Biochemist: An arginine flanked by two tyrosines stands out in this site on bacterial alkyl hydroperoxide reductase C, the target of a 64-residue minibinder.

The target sequence is: MKYWLVALLIYSLPLQALQLGDAAPDFEAETTMGAVHLDHWRKDHWVVLFSHPASFTPVCTTELAAVERLQGAFEKRNVRPLALAVSPLGDLKKWLDDIEESQGVRPSFPVISDQSRNISTRYGMMHPRSNNVTTVRSVFIIDPRGRIRLKIDYPPSIGRNFDEILRAIDALQTSYRYPVLTPADWQPGDNAIISPKLSDGDSKALFPDQEEAILPYLKYTPLP

The starting binder is: DDLNVNMDGMTIEEVQEMIERIERLLKFFEDSGDDDVETMMIISYLKRLLKVWRKRLKELKAAQ

How do they meet?

Structural biologist: Every structure and binding effect we discuss is inferred by computation, not observed. The binder's opening loop lies by target R177, Y178 and P224. Helix 1 faces the stretch from K197 to A205, and helix 2 reaches R145, R149, K197 and Y176 through P179. Each step is compared with the incumbent, the best design so far.

Biochemist: The first step is R21Q+I22Q, in helix 1. What happens?

Structural biologist: Binder R21 forms a salt bridge with target D202 and rests against A205, while I22 grazes L206. The pair scores below the incumbent and is dropped. Q21 only brushes D202 and A205, Q22 has no stable contact, and binder M18 loses A205, although Y45 and L46 gain target L206. Helix 1 may sit differently, but neither mutation can be singled out.

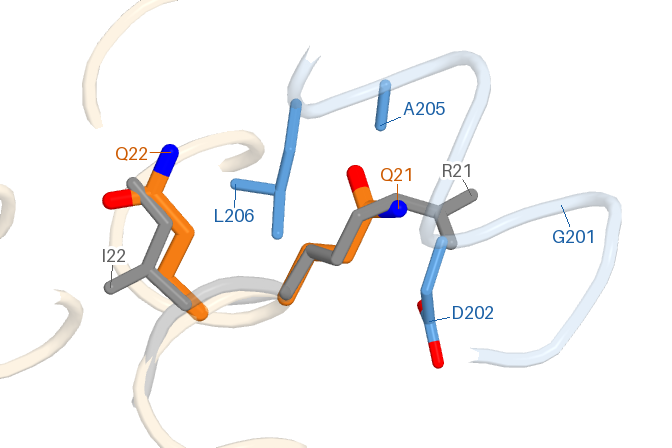
R21Q+I22Q near target G201, D202, A205 and L206, with old side chains gray, new ones orange and target residues blue. In every panel, a dashed line is a polar contact in that particular model; the text counts only contacts that most of the models share.

Biochemist: What about D1S, at the binder's tip?

Structural biologist: D1 has no lasting contact in this design, and the mutation is predicted to be tolerated. Serine only skims target R177, apparently adding little. The starting design stays.

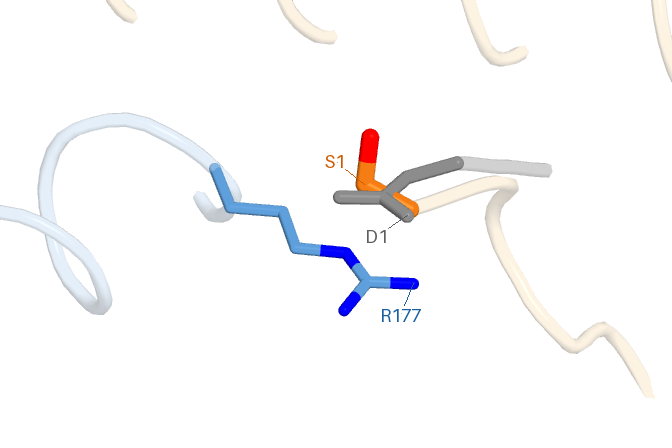
D1S beside target R177.

Biochemist: And M40I, in helix 2?

Structural biologist: M40 lies against target R145. The variant scores level with the incumbent and is not kept. Isoleucine hardly reaches R145, which suggests that close packing here contributes little.

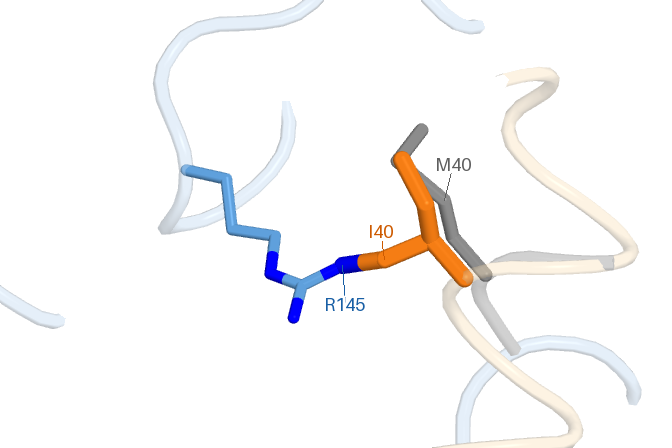
M40I beside target R145.

Biochemist: What does L25D do?

Structural biologist: L25, in helix 1, sits against target D202. This is a large predicted loss, so leucine stays. The variant cannot be placed reliably on the target, leaving its contacts unknown. Plausibly, aspartate both removes a nonpolar surface and brings a negative charge up against another.

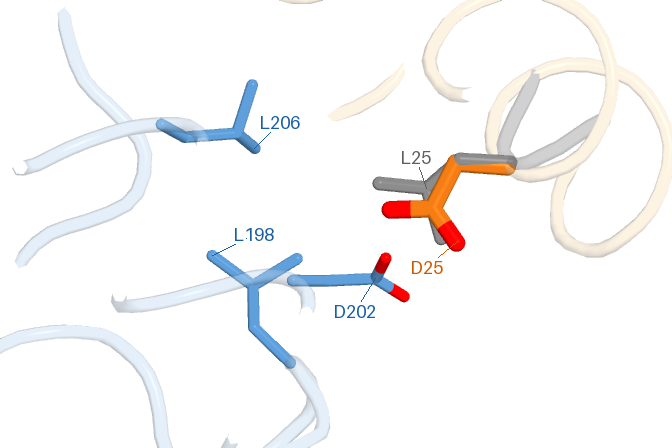
L25D laid onto the earlier design's pose, with target L198, D202 and L206.

Biochemist: How does N4K+I42M fare?

Structural biologist: N4, in the opening loop, touches target P224, and I42, in helix 2, leans on K197. The variant is expected to be a stronger binder and becomes the incumbent. K4 only grazes P224, while M42 settles against P179 and L198. Binder L25 gains target L198 as F29 loses it; binder D36 loses its salt bridge to K197, and E38 its hydrogen bond to S195. Flexible methionine may suit the nonpolar proline and leucine, but the credit belongs to the pair.

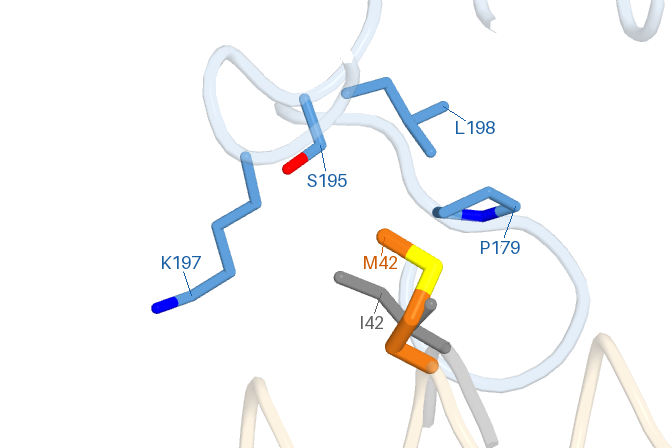
I42M among target P179, S195, K197 and L198.

Biochemist: What about the neighbouring mutation, M41D?

Structural biologist: M41 rests on target Y176. The modelled interaction gets stronger, and D41 is carried forward. Aspartate keeps the Y176 contact and adds salt bridges to target R145 and R149. Binder V37 also gains target G21 and R147, and binder E38 pairs with K197. The likely reason is that a carboxylate complements this arginine-rich patch, as neutral methionine cannot.

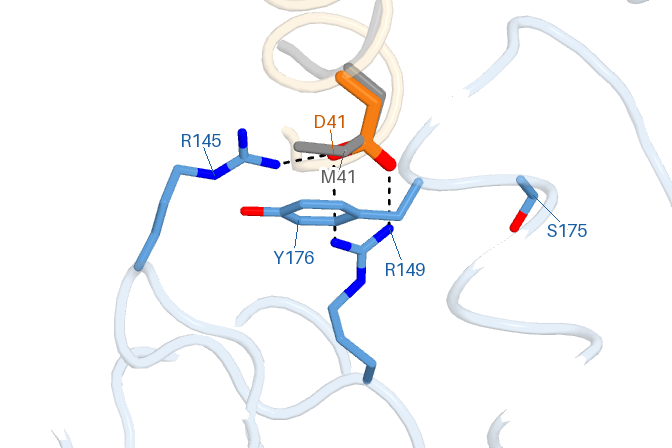
M41D among target R145, R149, S175 and Y176.

Biochemist: What comes of M18V+E30M?

Structural biologist: Both are in helix 1, where M18 touches target A205 and E30 has no regular partner on the target. Together they are predicted to be damaging and are set aside. Neither new residue holds a contact. Losing A205 could be responsible, though this step cannot separate the two mutations.

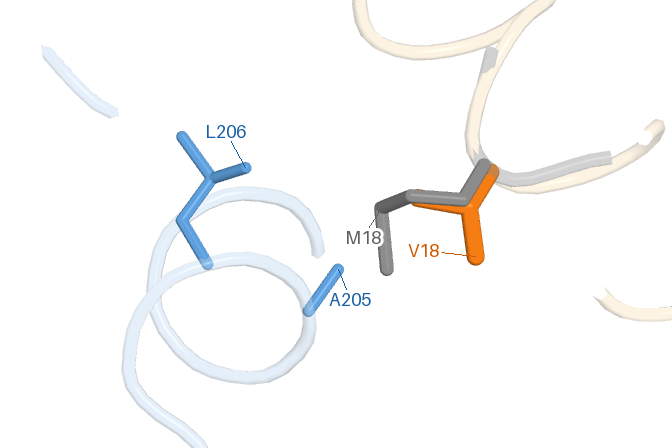
M18V, from M18V+E30M, near target A205 and L206.

Biochemist: And M18V alone?

Structural biologist: The starting point is again M18 against target A205. This variant also scores below the incumbent, so methionine stays. V18 makes no stable contact, although binder E38 gains packing against target K197. M18V is therefore enough for a predicted loss, probably because valine is too short to reach A205; its branched side chain also suits helices less well.

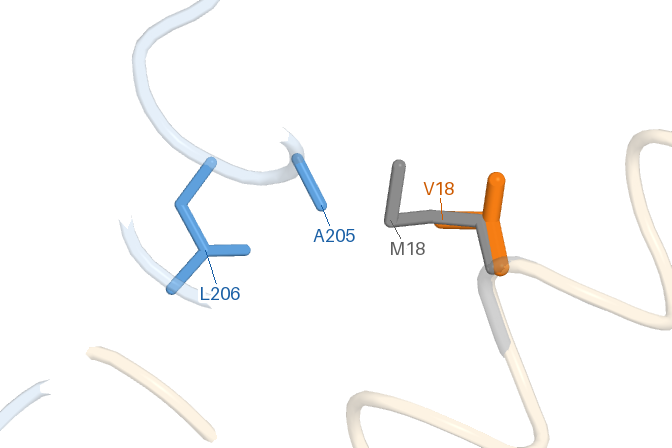
M18V alone, near target A205 and L206.

Biochemist: How about D1S+S44N?

Structural biologist: In this incumbent, D1 forms a salt bridge with target R177, and S44, in helix 2, brushes R145. The modelled interaction is essentially unchanged, and neither mutation is kept. S1 loses the bridge, N44 still only brushes R145, and binder M40 slips off that arginine. These contacts seem to count for little.

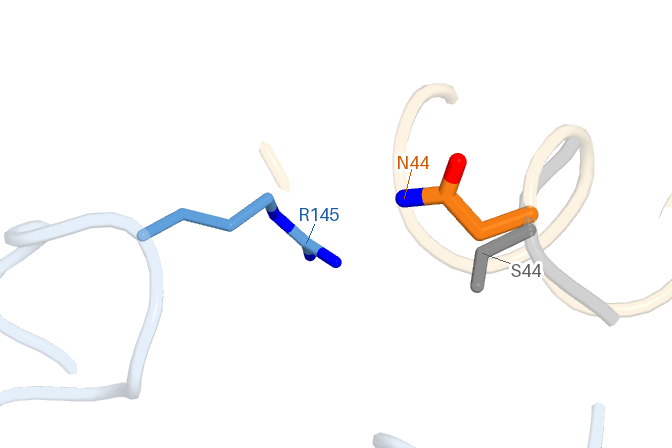
S44N beside target R145.

Biochemist: What happens with R21V?

Structural biologist: R21 still pairs with target D202 and touches A205. Valine is predicted to be tolerated, leaving the incumbent in place. V21 scarcely meets D202, but binder R24 takes over the salt bridge, which may compensate. So R21 itself appears dispensable, and the earlier R21Q+I22Q loss could reflect I22Q or something particular to glutamine at 21.

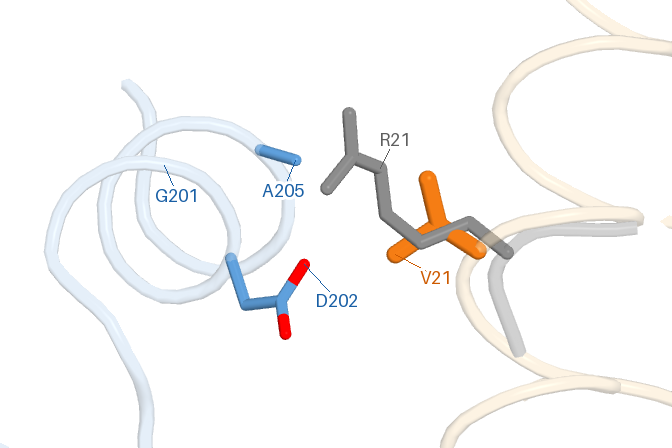
R21V near target G201, D202 and A205.

Biochemist: And D1S by itself, on this incumbent?

Structural biologist: Here it removes the aspartate that pairs with target R177. There is neither a predicted gain nor a loss, and D1 stays. Serine makes only glancing contact with R177. A salt bridge at a chain end, probably mobile and exposed to water, may be worth little.

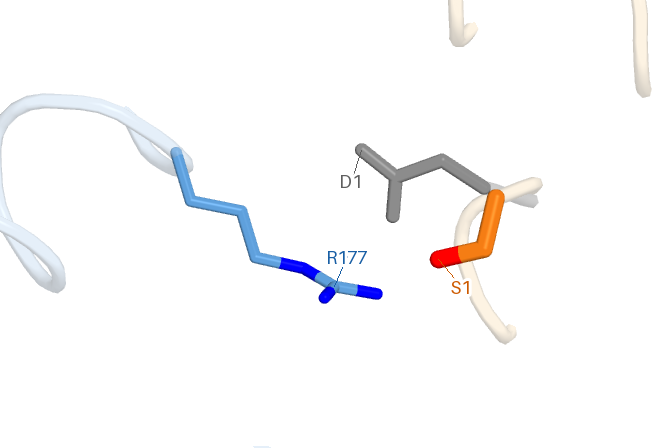
D1S beside target R177.

Biochemist: What does D41F+V52I do?

Structural biologist: D41 bridges to target R145 and R149 and touches Y176; V52, further along helix 2, has no consistent contact. The variant is expected to be a weaker binder and is dropped. F41 lies against the same residues without the salt bridges, and I52 stays clear of the target. Binder V37 loses target G21 and R147, and E38 its bridge to K197, though S44 gains a hydrogen bond to R145. V52I is not tested alone, but taken with M41D, this suggests that charge matters more than bulk at 41.

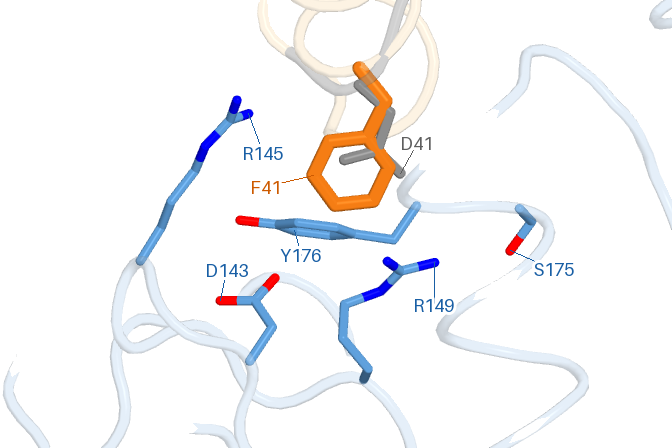
D41F among target D143, R145, R149, S175 and Y176.

Biochemist: How does M40V compare?

Structural biologist: M40 now lies against both target R145 and R147. The variant scores about the same as the incumbent, which stays. V40 keeps only R145, and binder V37 loses target G21. Meanwhile, binder D35 makes a backbone hydrogen bond with R147 and S44 a hydrogen bond with R145, possibly offsetting the lost packing.

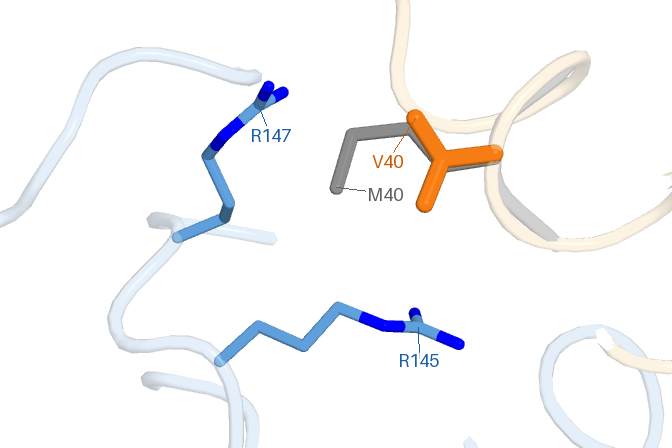
M40V beside target R145 and R147.

Biochemist: What about K4I?

Structural biologist: K4 rests on target P224 in the incumbent. The modelled interaction holds steady, and lysine is retained. Isoleucine makes only faint contact with P224. The position seems permissive, hinting that I42M matters more in N4K+I42M, though no variant isolates it.

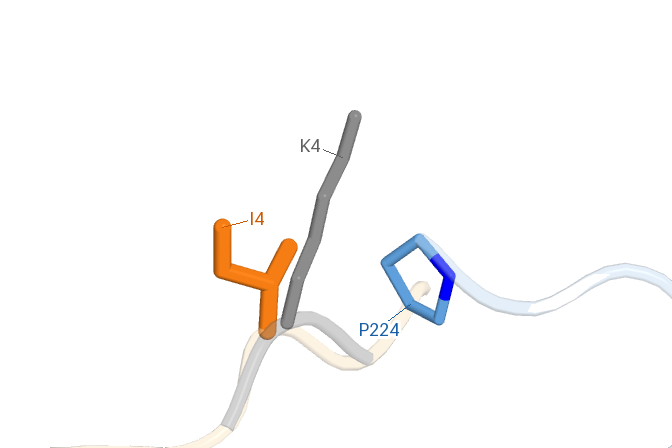
K4I beside target P224.

Biochemist: And L49A?

Structural biologist: L49, in helix 2, just reaches target L206. Alanine is predicted to be tolerated but is not adopted. A49 has no lasting contact, while binder Y45 picks up L206 and R21 adds packing against D202. The leucine is probably peripheral to the interface.

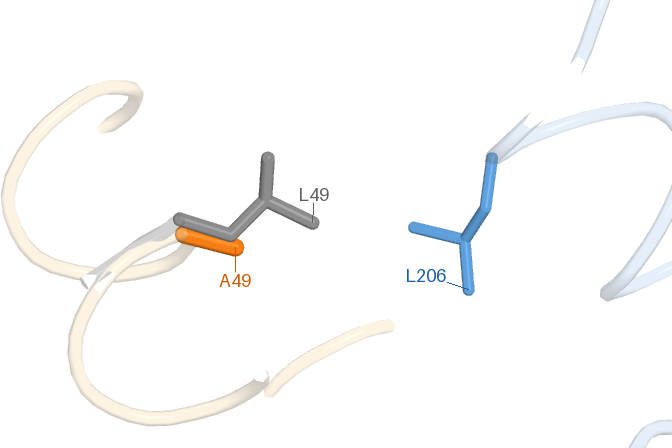
L49A beside target L206.

Biochemist: Which design comes out best overall?

Structural biologist: The one carrying N4K+M41D+I42M. It scores above the starting design, and its interface is predicted with confidence.

Its sequence is: DDLKVNMDGMTIEEVQEMIERIERLLKFFEDSGDDDVETMDMISYLKRLLKVWRKRLKELKAAQ

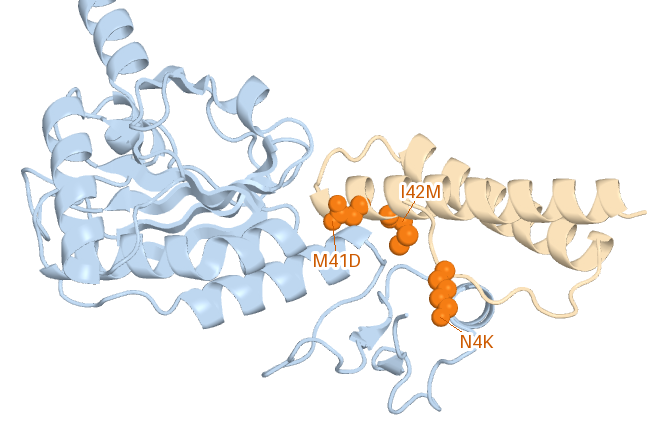
The whole final complex, with the target pale blue, the binder pale orange and the side chains changed by N4K+M41D+I42M as orange spheres.

Biochemist: So what does this target want from a binder?

Structural biologist: The predictions favor aspartate at binder position 41, facing target R145 and R149, and nonpolar side chains with enough reach elsewhere: methionine at 18 against A205, leucine at 25 by D202, and probably methionine at 42 against P179 and L198. Binder L3, F29, V37, E38, Y45 and R48 also line the interface, and D2 makes a backbone hydrogen bond, but their preferences are untested. Positions 1, 4, 40, 44 and 49 accept the substitutions tried, and 21 accepts valine.

Above all, the predictions argue against aspartate at 25, beside the target's own D202. They also disfavor shortening 18 to valine, putting glutamines at both 21 and 22, and having a bulky neutral residue at 41, where the target's arginines appear to prefer a negative charge.